# Designing a minibinder against a viral macro domain

An arginine on a glycine-rich loop stands out at this site on the target, a macro domain-containing protein from a viral metagenome. The binder is a helical minibinder of 77 residues. All structures and effects on binding described here come from computer prediction, not from experiments.

Target sequence (possibly one domain of the protein): MEEIFGDIWEHHKASRWVVITTNGEVRNDGACVMGRGVAKQAATKFPKLAYELGNKIASAGNNVYVFDDLKLITLPVKHHWKDKADLSLIERSLQQLVAWADTPPRKHGKFYIVRAGVGNGKLDWEKDVKPLFERYLDDRFVVVQN

Starting binder: MSEQARIDYRFEGAAAADVRRKIAALRRIGSPRARRDVETLQRLLRAIERILRDPGSMSEDEADQLFDRVDYLLANI

Predicted complex (target, then binder):
Amino acid sequence: MEEIFGDIWEHHKASRWVVITTNGEVRNDGACVMGRGVAKQAATKFPKLAYELGNKIASAGNNVYVFDDLKLITLPVKHHWKDKADLSLIERSLQQLVAWADTPPRKHGKFYIVRAGVGNGKLDWEKDVKPLFERYLDDRFVVVQN
Amino acid sequence: MSEQARIDYRFEGAAAADVRRKIAALRRIGSPRARRDVETLQRLLRAIERILRDPGSMSEDEADQLFDRVDYLLANI
């Protein structure tokens, strides 16, 4: 697993798969709460995304979801927007992400992922989250940080 | 100011505008529930105005909570 500095949206502009972090809270109008950070940036770039994600969460739960047409994956790190990031949920999300990435043709793909829990999870990257990333993710995954 | 900080500032300003519009709409309703909701949104608006004036006035976690709360409440009130 490689870590690089940069802007994850530059990789997305280059038609690469991008993984962003989300929570599981659905608003009364059906949208997932995406009020700040990389989630807000994604929801602004793709105006239907929060509503599509909210619908998936409402029907199937707070899981990893793949948006093939956008080359975007949402990876939940919180159960609700006001919660701390949850390490058990992150681990489950990583398992779901890897299971997806192991399907052909993605066994040879490259995927760009933000650090989980930075800024809104109160978790320490080096102590809490990076060991989980290293446990589940391989060299197909590149962690992008600011 | 980084490009990320410029993007955040723009979104934060748009959020303030949305909150102001919601407050105005609730004031036209004027019910006891609407008045309580105005008070809640006014506290959020003051917090948004604080981070717009001084980005260092709250932590990233506090800002994330604030704007997720705004996102949630504007849709649910």

The arginine is target R36, and at the start it forms salt bridges with binder E12, E60 and D64. The binder's third helix runs along the target's loops, passing R27, V33 and W81, while its first helix meets a target helix bearing K40, Q41 and T44. Each candidate is made from the best design so far and compared with it. Mutations are always in the binder.

1. Binder F67, in the third helix, rests against target R36. Does F67→K reduce the predicted affinity? Yes, sharply, and the candidate is dropped. No reliable binding pose emerges. An aromatic ring is a good neighbour for arginine's flat, charged end, and lysine probably replaces that support with repulsion.

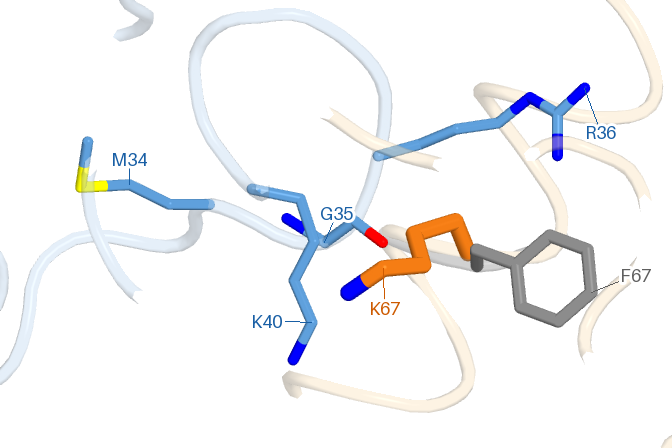
F67→K laid onto the earlier design's pose near target M34, G35, R36 and K40, with the old side chain gray, the new one orange and target residues blue. The close-ups each come from a single predicted structure, whose polar contacts are dashed; some don't hold up in repeat predictions, and the text doesn't count them.

2. Binder I51, in the second helix, only grazes target R36, while R69, in the third, lies against target W81. Where does I51→Y + R69→Q land relative to the best design so far? Above it in the prediction, so both mutations are carried forward. Y51 hydrogen-bonds to R36, and Q69 keeps the contact with W81. Elsewhere, binder Q4 comes to touch target D7, and binder D8 hydrogen-bonds to target Q41. The tyrosine's hydroxyl may help, as may shedding a positive charge near a basic surface, but their shares cannot be separated.

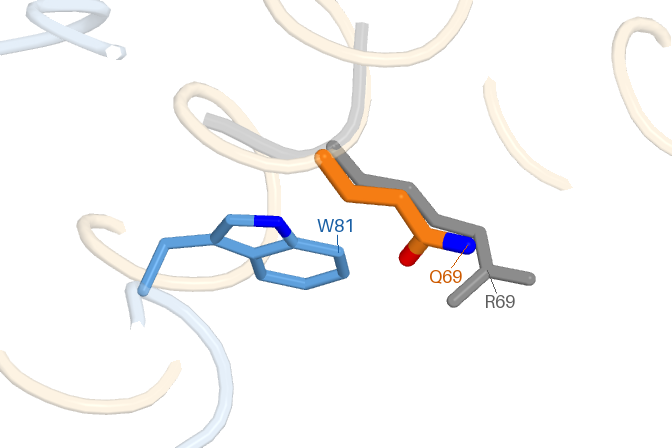
R69→Q beside target W81.

3. Binder I7, in the first helix, has no consistent contact with the target. Does I7→E weaken or strengthen modelled binding? It strengthens it, and E7 is kept. The glutamate just brushes target Q41 and K45, while binder Q4 trades its hydrogen bond to Q41 for one to target N146. An acid near K45 plausibly suits this spot better than a hydrocarbon, though such light contact is thin evidence.

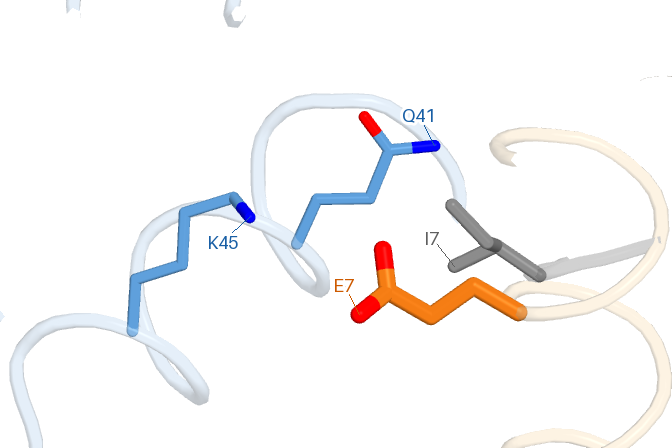
I7→E near target Q41 and K45.

4. Binder E12 reaches from the first helix to form a salt bridge with target R36. Does E12→K lower the expected affinity? Yes, by a wide margin, so E12 stays. The model finds no convincing placement for the binder. Reversing the charge removes the salt bridge and likely sets two positive groups against each other.

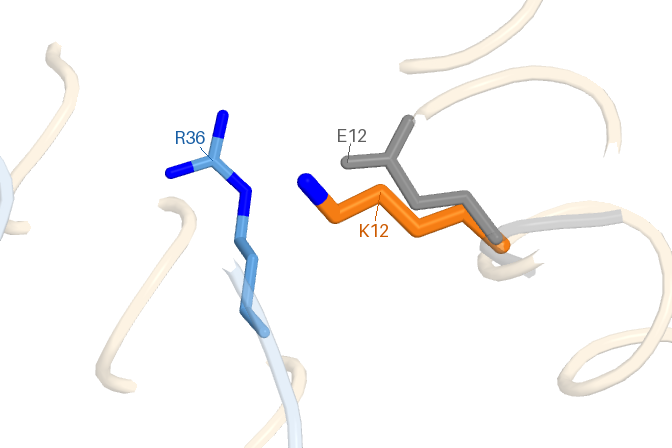
E12→K laid onto the earlier design's pose beside target R36.

5. Binder A63, in the third helix, sits against target R36. How does A63→V compare with the best design so far? It is predicted to fall far below, and is discarded. V63 still touches R36, but binder D61 loses its close fit against target K122. A branched side chain may crowd the arginine and nudge this end of the helix, and valine is also a poorer helix former than alanine.

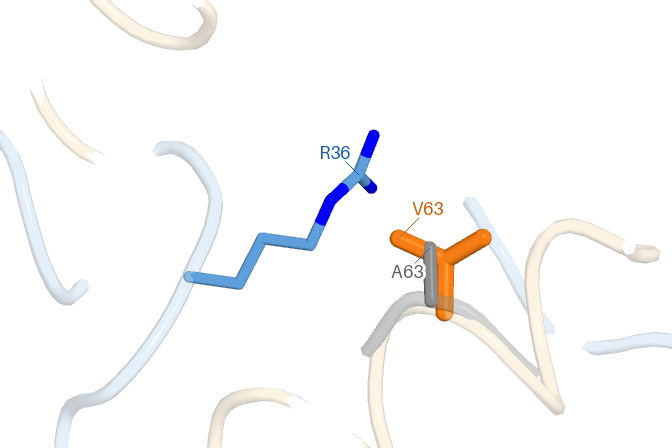
A63→V beside target R36.

6. Binder D64, next along the helix, forms a salt bridge with target R36. Is computed binding weaker or stronger with D64→W? Much weaker, and the aspartate remains. The candidate has no dependable docked position. Tryptophan cannot supply the negative charge, and its large ring system may be hard to fit among the target's loops.

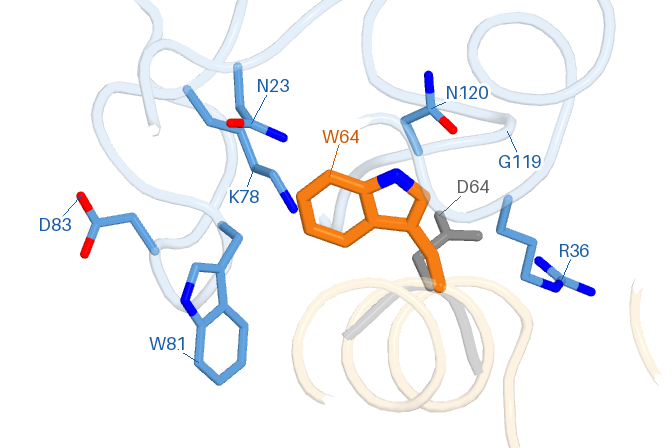
D64→W laid onto the earlier design's pose among target N23, R36, W81, G119 and N120.

7. Binder D8, in the first helix, hydrogen-bonds to target Q41, and binder F67 lies against target R36. Does D8→L + F67→S cost the binder any predicted affinity? Yes, a great deal, and neither mutation is kept. How the binder would sit becomes uncertain. Leucine's side chain cannot hydrogen-bond, and serine offers little of the ring's surface. Losing F67 fits the result with lysine, but either mutation could be responsible here.

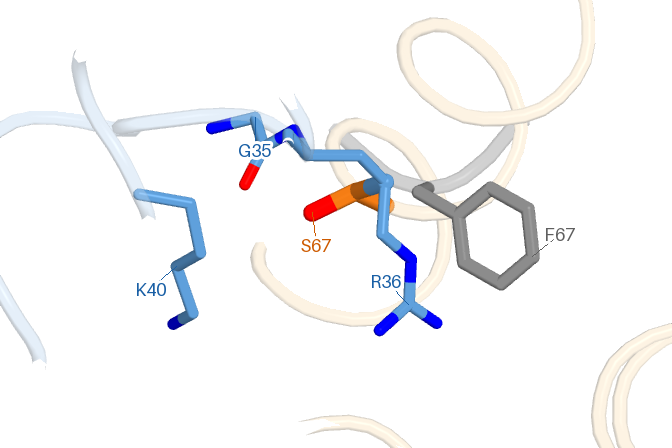
F67→S near target G35, R36 and K40.

8. Binder A75, near the end of the third helix, touches target R27. Where does the A75→L candidate land? Far below the best design so far in the model, so alanine stays. No trustworthy pose is found. Leucine is comfortable in helices, so the likelier problem is size: the helix may pass too close to R27 to admit a longer side chain.

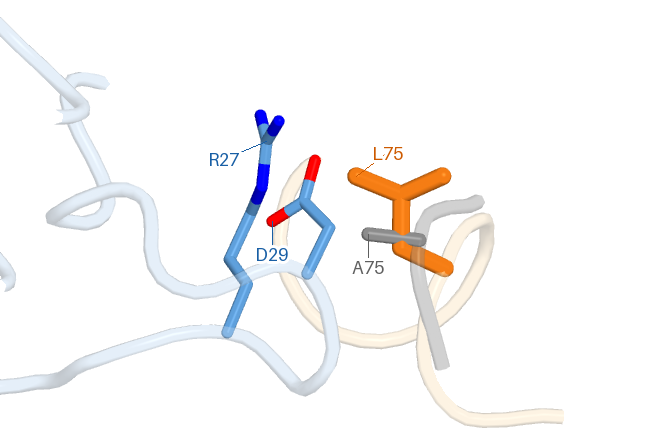
A75→L near target R27 and D29.

9. Binder D71, in the third helix, forms a salt bridge with target R27, hydrogen-bonds to the backbone of M34 and nestles against V33 and G35. Does D71→W weaken or strengthen expected binding? It weakens it greatly and is set aside. The prediction cannot settle on a bound arrangement. A small carboxylate can satisfy an arginine and a backbone amide at once, whereas tryptophan probably gives up both while crowding the loop.

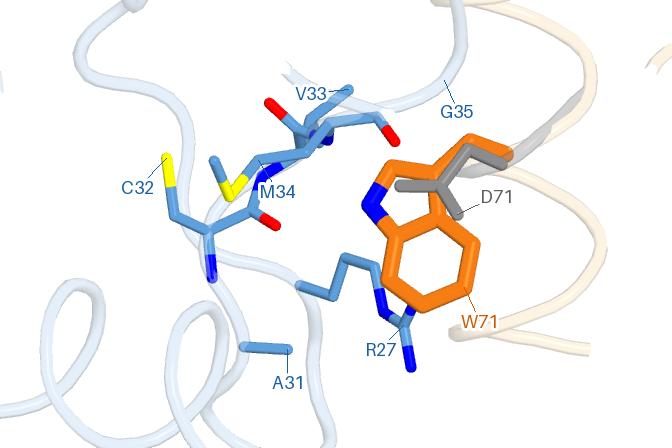
D71→W laid onto the earlier design's pose near target R27, V33, M34 and G35.

10. Binder Q69, introduced in the second candidate, leans on target W81. Does Q69→V reduce the modelled affinity? Yes, heavily, so Q69 is retained. Valine still touches W81, and the contacts do not explain the drop. Arginine and glutamine are both longer, polar and well suited to helices, so valine's short, branched shape may be at fault.

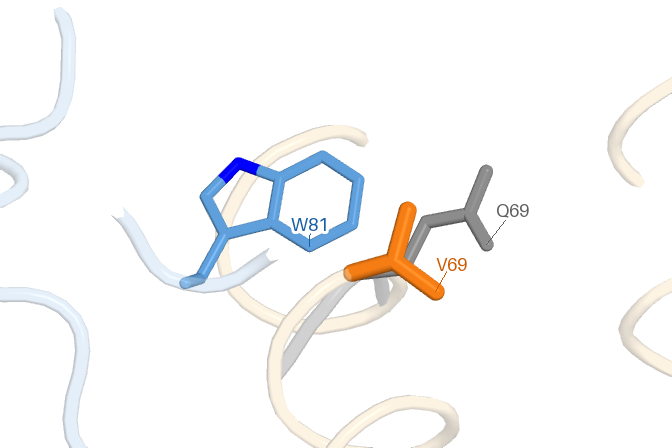
Q69→V beside target W81.

11. Binder E12 pairs with the positive charge of target R36. Where does E12→N stand against the best design so far? Far below it by prediction, and it goes no further. N12 makes no lasting target contact. Binder Q4 also loses its hydrogen bond to target N146, and binder D61 its snug contact with target K122. Since a neutral residue fares badly just as lysine does, avoiding repulsion seems insufficient: the position appears to need glutamate's charge, and perhaps its reach.

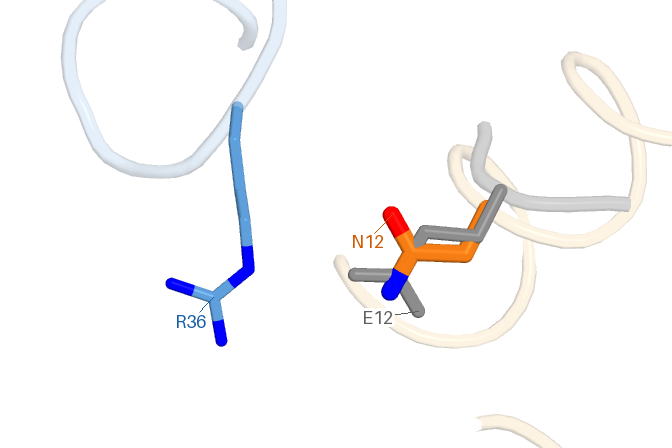
E12→N near target R36.

12. Binder F11, in the first helix, spreads across target K40, Q41 and T44. Does F11→N loosen or tighten predicted binding? It tightens it, and this candidate becomes the best design so far. Of those neighbours, N11 touches only K40. Binder E7 now rests against Q41, and binder Q4 gains contact with target W9 and regains its hydrogen bond to Q41, while losing one to target D7. The ring may have been a poor match for this polar patch, with the smaller amide letting the helix settle differently.

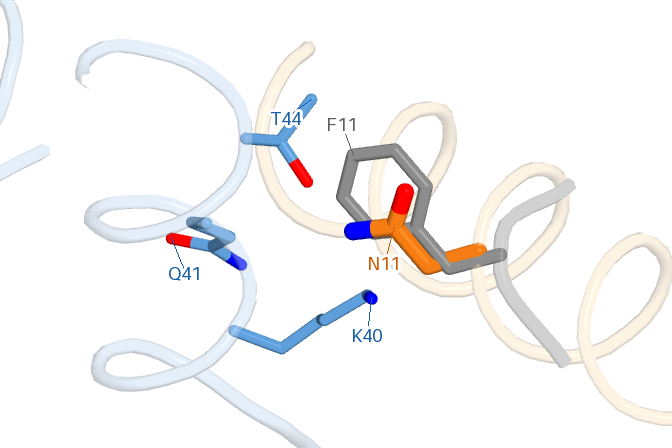
F11→N near target K40, Q41 and T44.

13. Binder E12 is salt-bridged to target R36. Binder D68, in the third helix, touches target V33 and W81 and hydrogen-bonds to the backbone of G35. Does E12→R + D68→N lower the computed affinity? Yes, steeply, and both are discarded. The model yields no credible complex. Given the other mutations at position 12, an arginine facing R36 could account for this alone, so the effect of neutralizing D68 remains unknown.

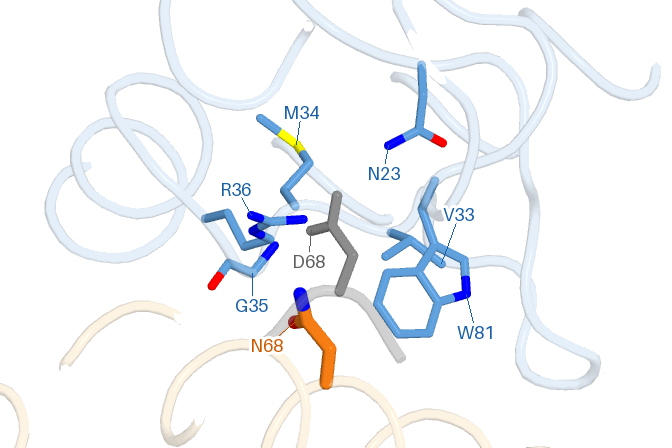
D68→N among target V33, M34, G35, R36 and W81.

14. Binder E3, early in the first helix, makes only glancing contact with target D7, while binder E60, at the start of the third, forms a salt bridge with target R36. Where does E3→P + E60→Y land? Its predicted binding is far below that of the best design so far, and both glutamates stay. The binder's placement is left unresolved. Tyrosine removes a charged partner of R36, and proline might alter how the first helix begins, but neither is tested alone.

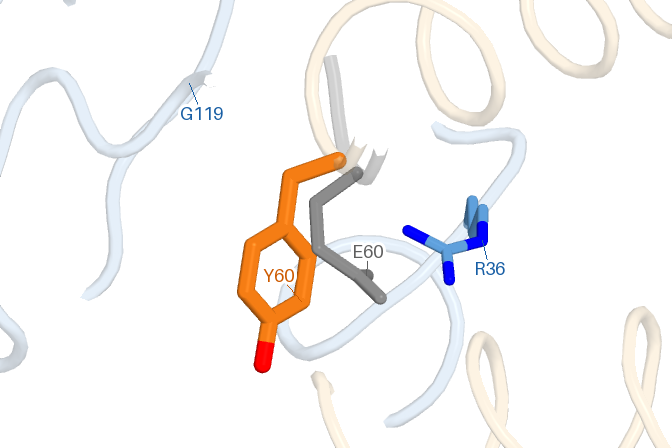
E60→Y laid onto the earlier design's pose near target R36 and G119.

15. Binder D64 offers its carboxylate to target R36. Does D64→Y weaken or strengthen binding in the model? It weakens it severely, so D64 stays. Y64 lies against target R36, G37, G119 and N120. Binder E60 and F67 pick up contacts with target G119 and G35 respectively, while binder Q4 loses touch with target W9. Together with the tryptophan result, this suggests that added aromatic contact does not make up for the salt bridge.

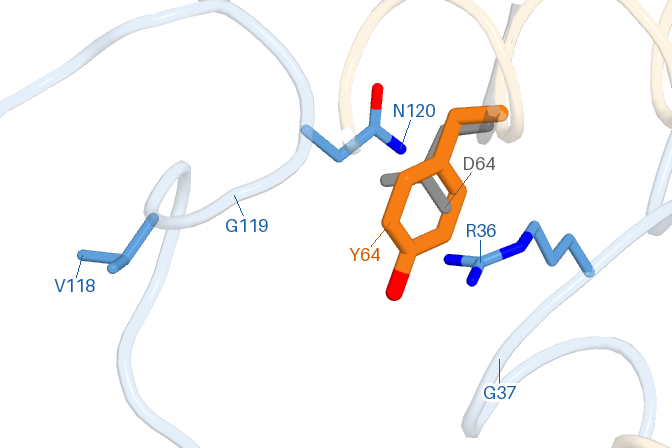
D64→Y among target R36, G37, V118, G119 and N120.

16. Binder S59, in the loop before the third helix, has no regular contact with the target. Does S59→T reduce the predicted affinity? No, it leaves it about the same, and the best design so far keeps its serine. T59 likewise stays clear of the target, so the extra methyl group presumably has little to affect.

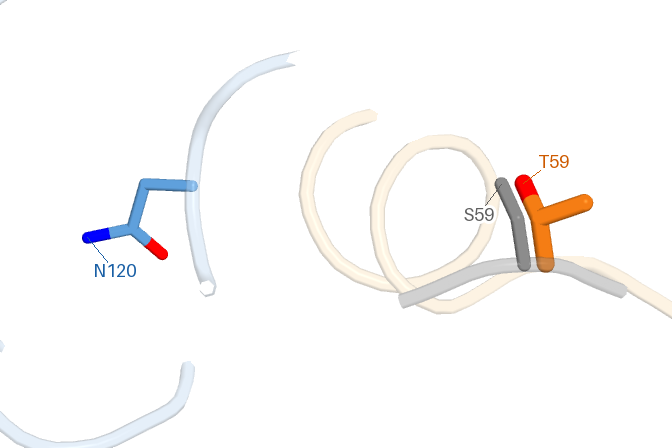
S59→T near target N120.

The best design overall is the twelfth candidate, which carries I7→E + F11→N + I51→Y + R69→Q. It is predicted to bind far better than the starting design, and its interface is modelled with confidence.

Final binder: MSEQAREDYRNEGAAAADVRRKIAALRRIGSPRARRDVETLQRLLRAIERYLRDPGSMSEDEADQLFDQVDYLLANI

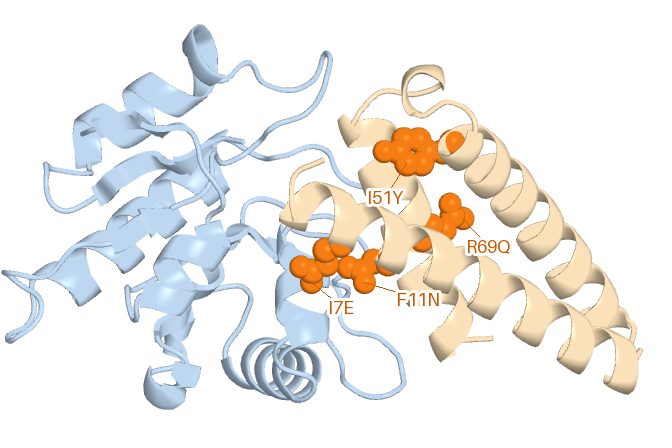
The whole final complex, with the target pale blue, the binder pale orange and the side chains that differ from the start as orange spheres.

What does this target want from a binder? Above all, the predictions favor an acidic, closely fitted surround for target R36. Binder E12 and D64 supply negative charge, F67 an aromatic face and A63 a small side chain that leaves room. E60 adds a salt bridge and Y51 a hydrogen bond, though each is changed only alongside another mutation.

Further along the third helix, the predictions favor a compact acid at binder position 71 for target R27 and the M34 backbone, alanine at 75, and glutamine over valine at 69 beside target W81. Binder D61, Q65, D68, Y72 and N76 also contact the target, but their individual worth is untested. On the first helix, polar side chains are preferred: in the final model, binder E7 forms a salt bridge with target K45, N11 meets K40, and Q4 and D8 hydrogen-bond to Q41.

The predictions argue against placing positive charge next to target R36, trading the acids at binder positions 64 and 71 for large aromatic rings, and enlarging the alanines at 63 and 75. On this surface they favor matched charge and fit over sheer contact area.